# Minibinder designs against a DinB-like protein

The target was a DinB-like domain-containing protein from Phycisphaerales.

Target sequence: MTPRLRAGGFRKERTMGQVASIIKSLNTLTMGYADRVASGIGADQFRRMPKGVNTNSPAFNYGHLAIYPERLLPLLGRPELARPDEKWEEMFNAKAVCKDDPDGTVYPPMEQIMARFRDRYRVLLEVAAETGDEVFARANPNEQTAARFPTIGALVTFLTSAHLMMHLGQISAWRRIMGMGPAN

Starting binder: MTPEEKYEFLKEKVFKGEDEFFDIFAVASSFKGDEEFKDYLVKQLSKITGVDEDKIKDFLDFLSEF

Predicted structure:
């Protein structure tokens, strides 16, 4: 990121902003954990809920997480990189209730969900790394969350850190309920 | 199962070791449509932390919007 100006010729390199740097540090850890909690989960179990205890399946958790890059990319000035999908939103939004899917007829297959989750966060985090502090300092336009997250930077940081880890923690718990043991 | 029975089942399988608080919290944060069990988990979190049940419930309700 740091090739810098030399006399008479220059390559414009923007140093990473402070918010972007914080997000990058956090997401090295959180995205690594996202891979670890998926490890060893079979496609036949991925969409399952435990019997007798309601907890979100890995399919629901990763599917839900994959919504947020599409909402955040426009806020970072890159709406053309978002891939909004109304069916995905309806299936996985915060109001949706996870369903057990033993026959694979409710949710997309594991490969599709994991590919979308990984791709959408990869794009979001690459854009965030290139985003200046002036963008992150802008007011959060979402009236429902602005009281807690007054700036775009606060909202993006929350959704790529604490929020991400909470859903990954649900997957870790799911693994132990299903008899697989913890990820770490 | 009753809320207590569900809790005891999960205590054997999930709520073990040094991360008990976070494990109970993770399960509580994932429940929709089982409010009786969620309320029971909130009581357990309150006992562990000493934090008022209403504050724990408010935080979980906040997180449920995401």
């Amino acid at each position: 990121m740091t090739p810098r100006l030399r006399a008479g010729g220059f390559r414009k390199e923007r140093t990473m902003g402070q918010v972007a740097s914080i997000i990058k540090s956090l997401n090295t850890l959180t995205m690594g954990y996202a891979d670890r909690v998926a490890s060893g989960i079979g496609a036949d179990q991925f969409r399952r809920m435990p019997k007798g205890v309601n907890t979100n399946s890995p399919a629901f958790n990763y599917g839900h997480l994959a919504i947020y890059p599409e909402r955040l990319l426009p806020l970072l000035g890159r709406p053309e990189l978002a891939r909004p999908d109304e069916k995905w939103e309806e299936m996985f939004n915060a109001k949706a209730v996870c369903k057990d899917d033993p026959d694979g007829t409710v949710y997309p297959p594991m490969e599709q969900i994991m590919a979308r989750f990984r791709d959408r966060y990869r794009v979001l985090l690459e854009v965030a790394a290139e985003t200046g502090d002036e963008v992150f300092a802008r007011a959060n336009p979402n009236e429902q969350t602005a009281a807690r997250f007054p700036t775009i930077g606060a909202l993006v940081t929350f959704l790529t850190s604490a929020h991400l880890m909470m859903h990954l923690g649900q997957i870790s718990a799911w693994r132990r309920i299903m008899g697989m043991g913890p990820a770490n | 199962m009753t809320p207590e029975e569900k809790y005891e089942f999960l205590k054997e399988k999930v709520f073990k070791g040094e991360d008990e608080f976070f494990d109970i919290f993770a399960v509580a944060s994932s429940f929709k449509g089982d409010e009786e069990f969620k309320d029971y988990l909130v009581k357990q979190l309150s006992k562990i932390t000493g934090v008022d049940e209403d504050k724990i419930k408010d935080f979980l309700d906040f997180l449920s919007e995401f």

All structures and outcomes here are computational: a prediction, not an assay, decided each verdict.

## Helices 1, 2 and 4 and the C-terminus

Design 1 applied p.Val14Leu, p.Phe25Val and p.Ser30Gln to the starting binder. In helix 1, Val14 had packed against target Ala173, Arg176 and Ile177. In helix 2, Phe25 had grazed target Met166, and Ser30 had hydrogen-bonded to target Thr55 and touched Gln170. The predicted interface was worse than that of the parent sequence, the best binder so far. No reliable pose emerged, though larger side chains at 14 and 30 may have crowded the target.

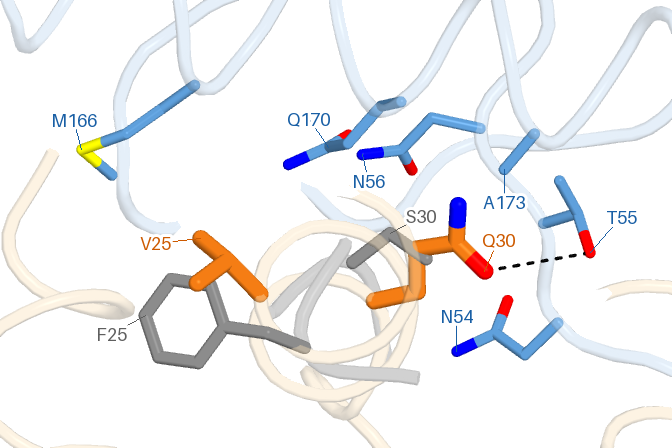
The p.Ser30Gln and p.Phe25Val sites near target Thr55, Met166 and Gln170, with old side chains gray, new ones orange and target residues blue. In every panel, a dashed line is a polar contact in that particular model; the text counts only contacts that most of the models share.

Design 2 combined p.Asp23Glu, p.Lys32Ile and p.Phe66Asn. Asp23 had formed a salt bridge with target Arg176, and Lys32 a hydrogen bond to the backbone of target Ala94. The C-terminal Phe66 had nestled among target Thr145, Phe149, Phe158, Leu159 and His163. The binder was predicted to bind far worse than the parent sequence. Its placement was uncertain, but a small amide would probably fill that largely hydrophobic pocket poorly.

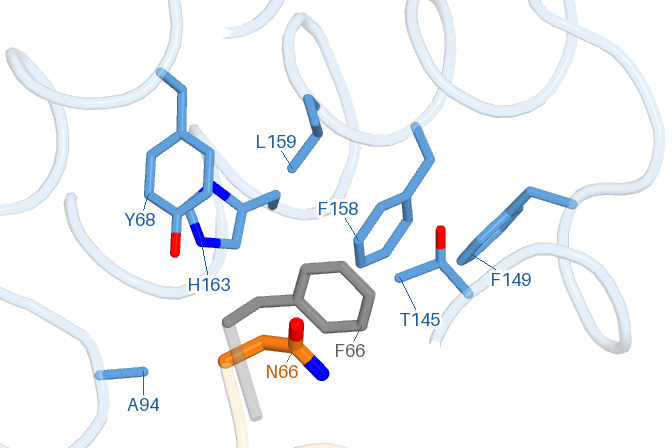
The p.Phe66Asn site with target Phe149, Phe158, Leu159 and His163.

Design 3 carried only p.Glu65Leu, in helix 4, where the glutamate had just brushed target Ala94. The binder was expected to grip about as tightly as the parent sequence, which was retained. Leu65 packed against target Gln144 and Phe66 reached target Leu155, but these additions apparently counted for little.

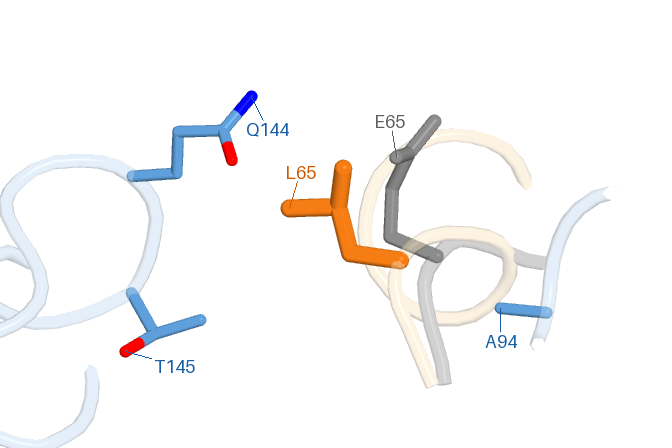
The p.Glu65Leu site with target Ala94, Gln144 and Thr145.

Design 4 brought together p.Ser30Asn, p.Ser64Glu and p.Phe66Gln. Ser30 had contacted target Thr55 and Gln170, Ser64 had skimmed target Ala94, and Phe66 had occupied the pocket. This was probably a weaker binder than the parent sequence, according to the prediction. The pose was unresolved, and losing the aromatic ring was one plausible cause among the three.

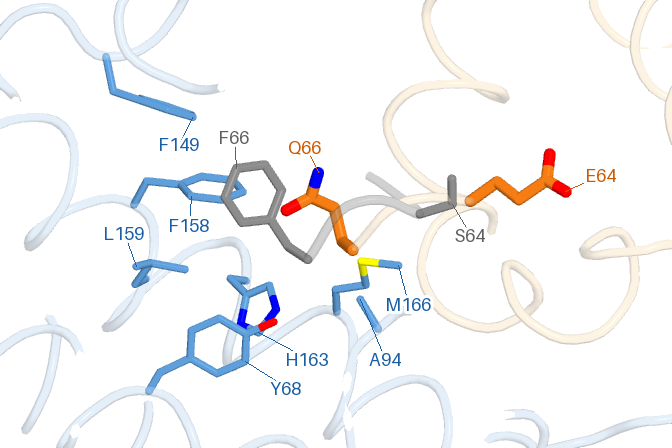
The p.Phe66Gln and p.Ser64Glu sites with target Ala94, Phe149, Phe158 and His163.

Design 5 contained p.Phe9Arg, p.Val14Thr and p.Leu63Gly. Phe9 had rested on target Val53, Val14 on target Ala173, Arg176 and Ile177, and Leu63 on target Phe158 and Met166. Predicted affinity moved sharply downward, and no dependable complex was obtained. Each replacement reduced hydrophobic character, and glycine may also have loosened helix 4.

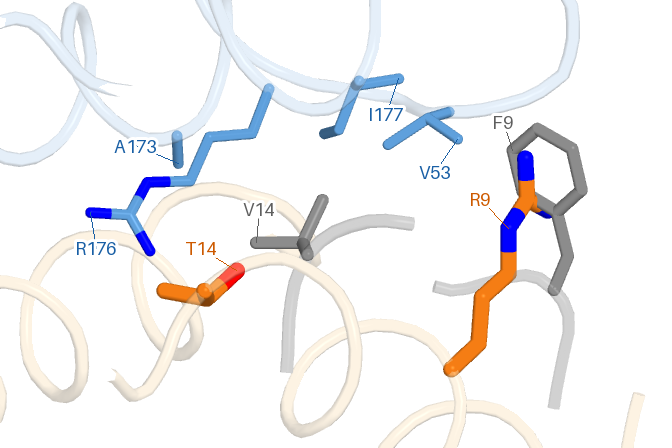
The p.Val14Thr and p.Phe9Arg sites with target Val53, Ala173, Arg176 and Ile177.

Design 6 introduced p.Lys6Tyr, p.Ala26Ser and p.Phe66Lys. Lys6 had lightly touched target Gly52, and Ala26 target Gly169 and Gln170, whereas Phe66 had sat in the pocket. In silico, this looked like a major downgrade. The binder could not be placed with confidence, though burying a lysine charge among nonpolar side chains would likely be costly.

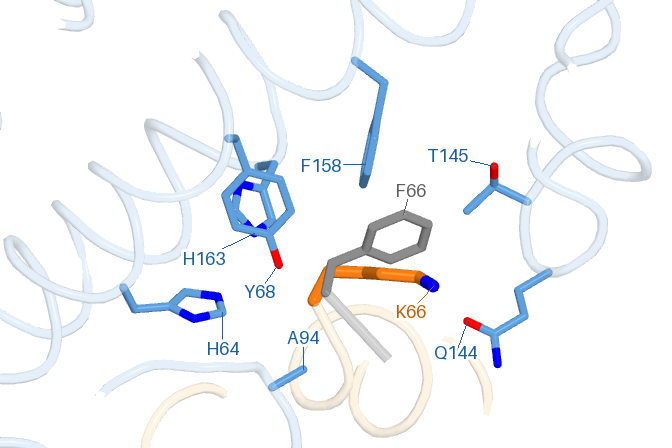
The p.Phe66Lys site with target Tyr68, Thr145, Phe158 and His163.

Design 7 comprised p.Leu10Arg, p.Ser29Ala and p.Phe66Leu. Leu10 had packed against target Val53 and Ile177, Ser29 had touched target Met166 and hydrogen-bonded to Gln170, and Phe66 had filled the pocket. The modelled interface was much poorer than that of the parent sequence, with no clear pose. Leucine kept position 66 nonpolar, so its different shape, or the new charge at 10, may have mattered.

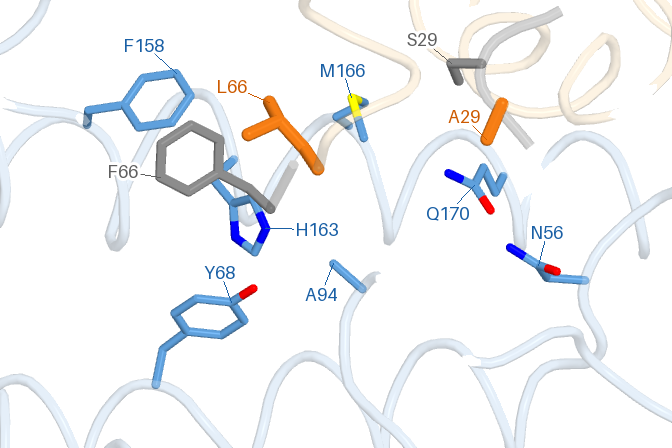
The p.Phe66Leu and p.Ser29Ala sites with target Phe158, His163, Met166 and Gln170.

Design 8 made the replacements p.Val27Ile, p.Phe62Trp and p.Ser64Trp. Val27 and Ser64 had made only glancing contact with target Ala173 and Ala94, respectively, while Phe62 had lain against target Arg148 and Phe149. The binder was computed to bind far worse than the parent sequence. No trustworthy pose was available, but two tryptophans may have been too bulky for this end of helix 4.

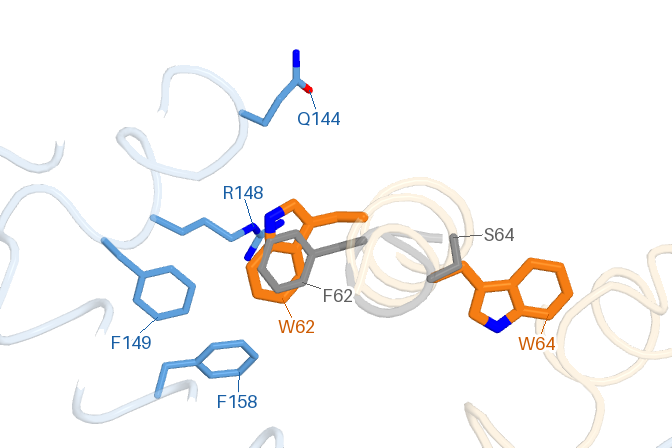
The p.Phe62Trp and p.Ser64Trp sites with target Gln144, Arg148, Phe149 and Phe158.

## The Val53–Ile177 patch and the Phe158 pocket of the target

Design 9 carried p.Leu10Lys alone, at the leucine that had spanned target Val53 and Ile177. The binder was expected to grip far more loosely than the parent sequence. Although the pose was uncertain, the loss belonged to this one replacement. A charged side chain probably suited the two hydrophobic partners poorly, consistent with the arginine in design 7.

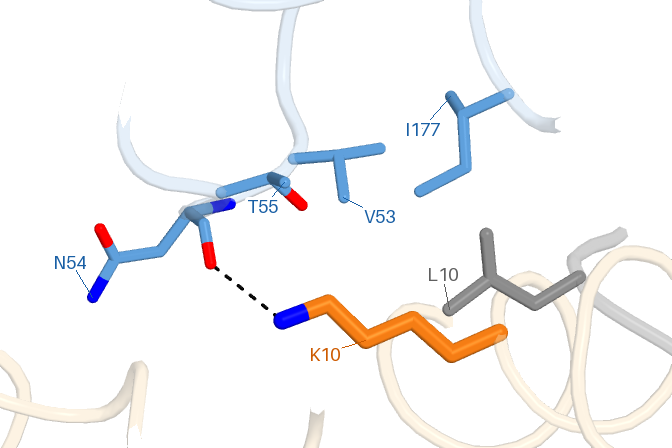
The p.Leu10Lys site with target Val53, Asn54, Thr55 and Ile177.

Design 10 combined p.Val14Tyr, p.Ser30Ala and p.Tyr40Phe. Val14 had sat against target Ala173, Arg176 and Ile177, and Ser30 had hydrogen-bonded to target Thr55. Tyr40, in helix 3, had made no lasting target contact. The prediction indicated a much weaker binder than the parent sequence, without settling on a pose. Tyrosine may have overfilled the space that valine occupied.

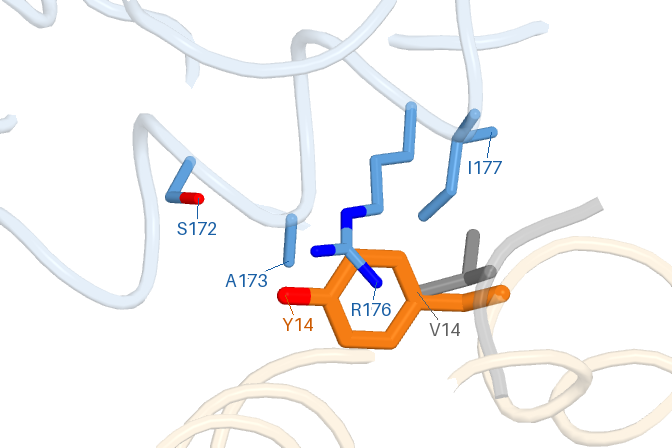
The p.Val14Tyr site with target Ser172, Ala173, Arg176 and Ile177.

Design 11 contained p.Asp23Ile, p.Glu65Tyr and p.Phe66Trp. Asp23 had paired with target Arg176, Glu65 had grazed target Ala94, and Phe66 had held the pocket. Computed affinity moved downward, and the binding geometry was unclear. Isoleucine could not form the salt bridge, and tryptophan may have fitted the pocket less well.

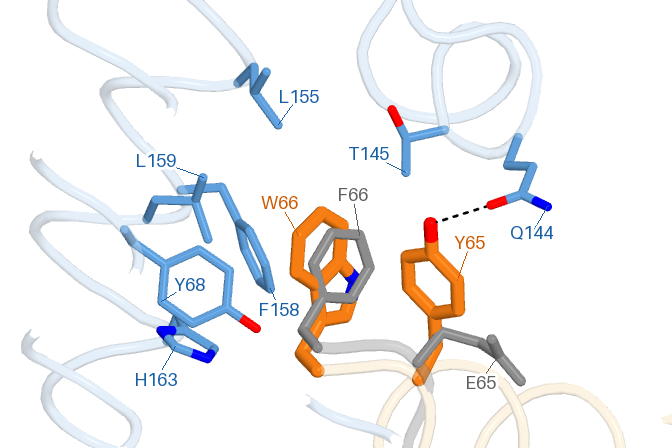
The p.Phe66Trp and p.Glu65Tyr sites with target Gln144, Leu155, Phe158 and His163.

Design 12 introduced p.Met1Phe, p.Lys32Arg and p.Phe66Tyr. Met1 had touched target Gly52, and Lys32 had bonded to the backbone of target Ala94. Besides filling the pocket, Phe66 had hydrogen-bonded through its backbone to target His64 and His163. The model suggested a downgrade.

Phe1 kept its contact, while Arg32 and Tyr66 added backbone hydrogen bonds to target Asn54 and His167, respectively. However, Tyr66 lost target Leu159, Ser29 lost target Met166, and Val14 lost its backbone bond to target Arg176. The extra hydroxyl may have disturbed the pocket fit.

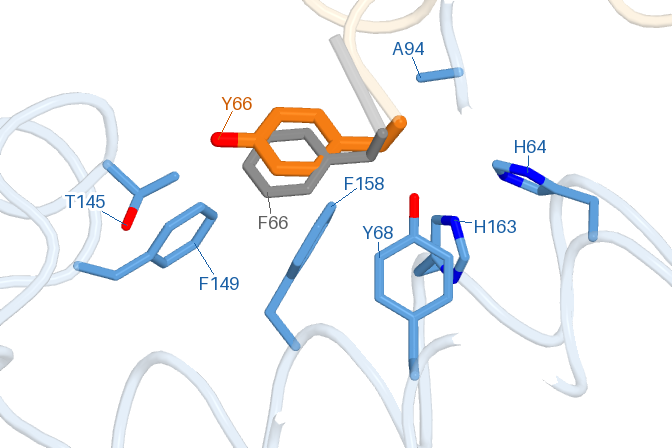
The p.Phe66Tyr site with target His64, Phe149, Phe158 and His163.

Design 13 comprised p.Leu10Asp, p.Leu63Val and p.Ser64Asn. Leu10 had covered target Val53 and Ile177, Leu63 had packed against target Phe158 and Met166, and Ser64 had brushed target Ala94. The predicted interface was far worse than that of the parent sequence, and no convincing pose was found. Charge at position 10 was again a suspect, while valine may have been too short at 63.

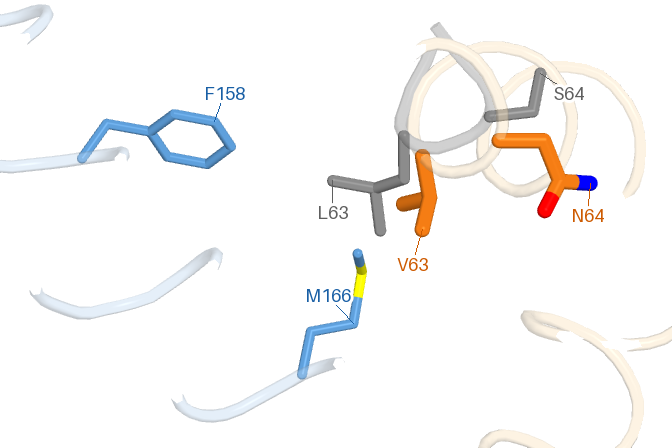
The p.Leu63Val and p.Ser64Asn sites with target Phe158 and Met166.

## Helix 2, the adjoining loop and helix 4

Design 14 carried only p.Phe31Gln, in the loop after helix 2, where the ring had leaned on target Asn54. The binder was predicted to bind far better than the parent sequence and took its place.

Gln31 still packed against target Asn54 and now hydrogen-bonded to its backbone. An amide probably suited this polar stretch better than a ring unable to form that bond. Elsewhere, Asp19 gained a salt bridge with target Arg176 and Phe66 a backbone bond to target His167, while Val14, Ser29 and Ser30 each gave up a contact.

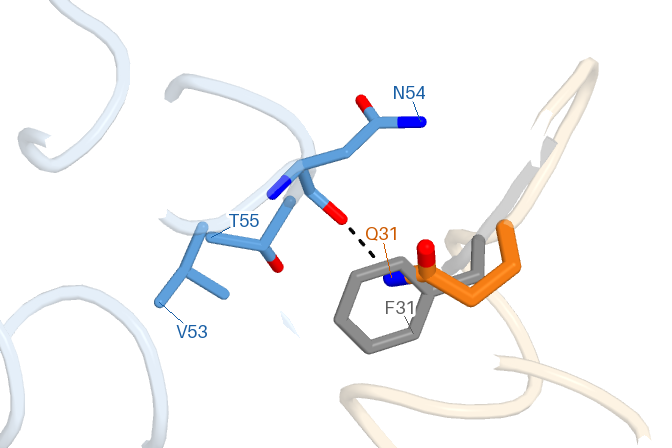
The p.Phe31Gln site with target Val53, Asn54 and Thr55.

Design 15 added p.Ala26Val, p.Lys57Arg and p.Ser64Ala to the new parent sequence. Ala26 had packed against target Gln170, Lys57 had lacked a consistent target partner, and Ser64 had skimmed target Ala94. The binder was expected to grip more tightly, and all three replacements were carried forward.

Val26 reached both Gly169 and Gln170 of the target, while positions 57 and 64 gained no contacts. Phe9 picked up target Ile177, although the Asp19 salt bridge and the Ser30 hydrogen bond to target Gln170 disappeared. Valine may have filled the space over the target glycine, and alanine may have steadied helix 4, but neither was tested alone.

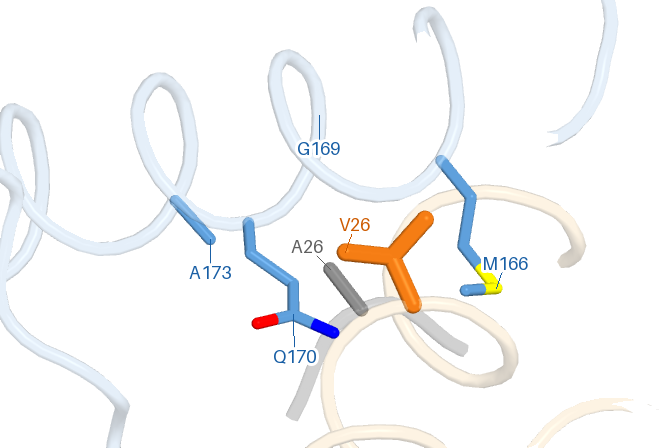
The p.Ala26Val site with target Met166, Gly169, Gln170 and Ala173.

Design 16 combined p.Ser29Arg, p.Lys32Tyr and p.Phe62Arg. Ser29 had hydrogen-bonded to target Gln170, Lys32 had engaged target Asn54, Ala94 and Val97, and Phe62 had rested on target Arg148 and Phe149. The prediction pointed to a far weaker binder than the parent sequence, with no dependable pose. Arg62 may have been repelled by target Arg148, and Tyr32 may have been unable to reproduce the lysine's loop contacts.

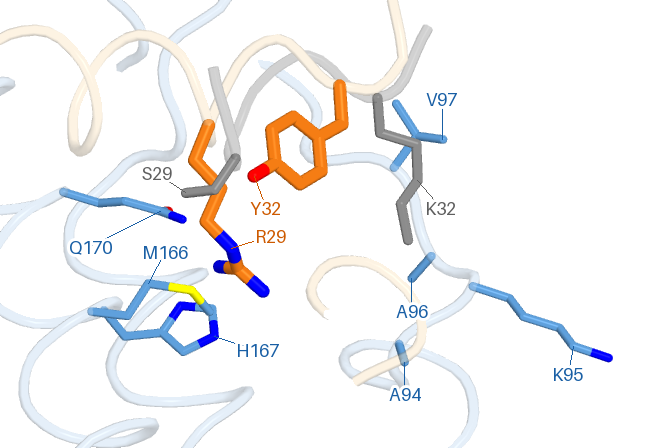
The p.Lys32Tyr and p.Ser29Arg replacements, laid onto the parent sequence's pose, with target Ala94, Val97, Met166 and Gln170.

Design 17 introduced p.Leu10Gly, p.Ser30Ala and p.Lys32Glu. Leu10 had packed against target Val53 and Ile177, Ser30 had touched target Gln170, and Lys32 had bonded to target Asn54 and Ala94 beside Val97. Modelled affinity moved steeply downward.

Gly10 only grazed target Val53, Ala30 touched target Thr55 and Gln170, and Glu32 kept just target Val97. Gln31 also stopped packing on target Asn54. The missing leucine bulk and lysine hydrogen bonds probably outweighed new packing by Phe25, Val26 and Phe37.

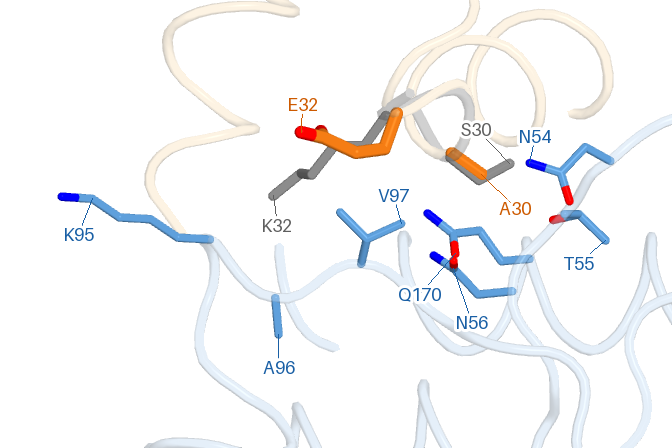
The p.Ser30Ala and p.Lys32Glu sites with target Asn54, Thr55, Val97 and Gln170.

Design 18 contained p.Ser29Gln, p.Phe59Glu and p.Glu65Leu. Ser29 had hydrogen-bonded to target Gln170, Phe59 in helix 4 had made no persistent target contact, and Glu65 had brushed target Ala94 and Gln144. In silico, this looked like an upgrade, and the three replacements were kept.

Glu59 formed a salt bridge with target Arg148, Leu65 packed against target Gln144, and Gln29 and Val26 both met target Met166. Ser30 took over the hydrogen bond to target Gln170. Since p.Glu65Leu alone had changed little in design 3, the charge pair or the added cover over the methionine was a likelier explanation.

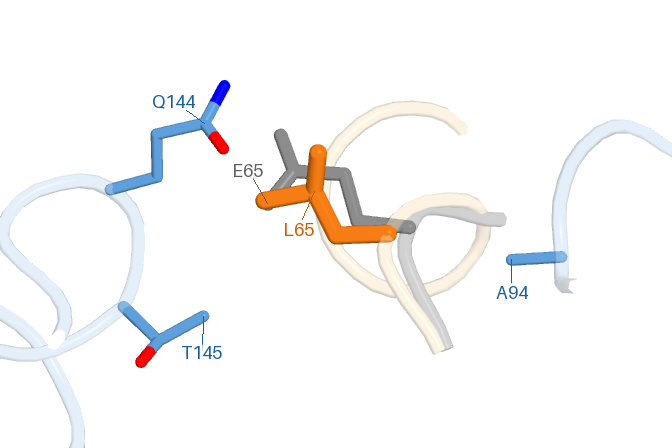
The p.Glu65Leu site with target Ala94, Gln144 and Thr145.

## The whole interface

Design 18 was the best overall, with a confidently modelled interface and predicted binding far better than that of the starting binder. It carried p.Ala26Val, p.Ser29Gln, p.Phe31Gln, p.Lys57Arg, p.Phe59Glu, p.Ser64Ala and p.Glu65Leu.

Final binder: MTPEEKYEFLKEKVFKGEDEFFDIFVVAQSQKGDEEFKDYLVKQLSKITGVDEDKIRDELDFLALF

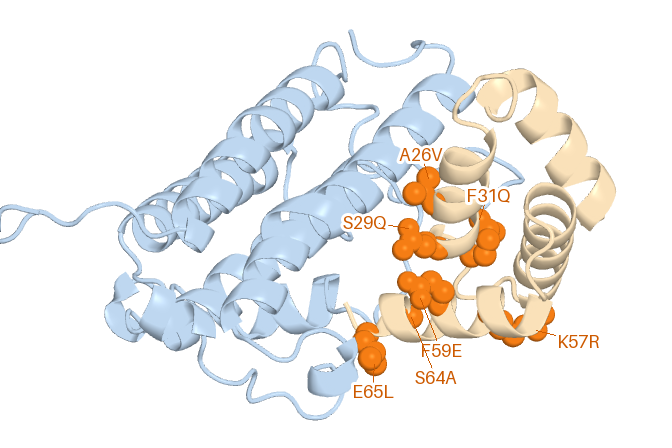
The final complex, with the target pale blue, the binder pale orange and side chains that differ from the start as orange spheres.

The predictions favored hydrophobic binder residues at two sites. Phe9, Leu10 and Val14 covered the target's Val53, Ala173 and Ile177, while Phe62, Leu63 and Phe66 met the surface around its Phe149 and Phe158. Every design that replaced Leu10, Val14 or Phe66 fared worse, even with another aromatic at 66, though of these only p.Leu10Lys was tested alone.

Along the target's loops, the predictions favored hydrogen bonding to backbone: glutamine at binder position 31 for target Asn54, the clearest gain, and lysine at 32 for target Ala94 and Ala96. With less certain individual credit, they also favored Val26, Gln29 and Ser30 against target Met166, Gly169 and Gln170, and acidic residues at 23 and 59 opposite target Arg176 and Arg148.

The changes to avoid, on these predictions, were charge or glycine in the hydrophobic contacts, extra bulk at binder positions 14, 62 and 64, and a return to phenylalanine at 31.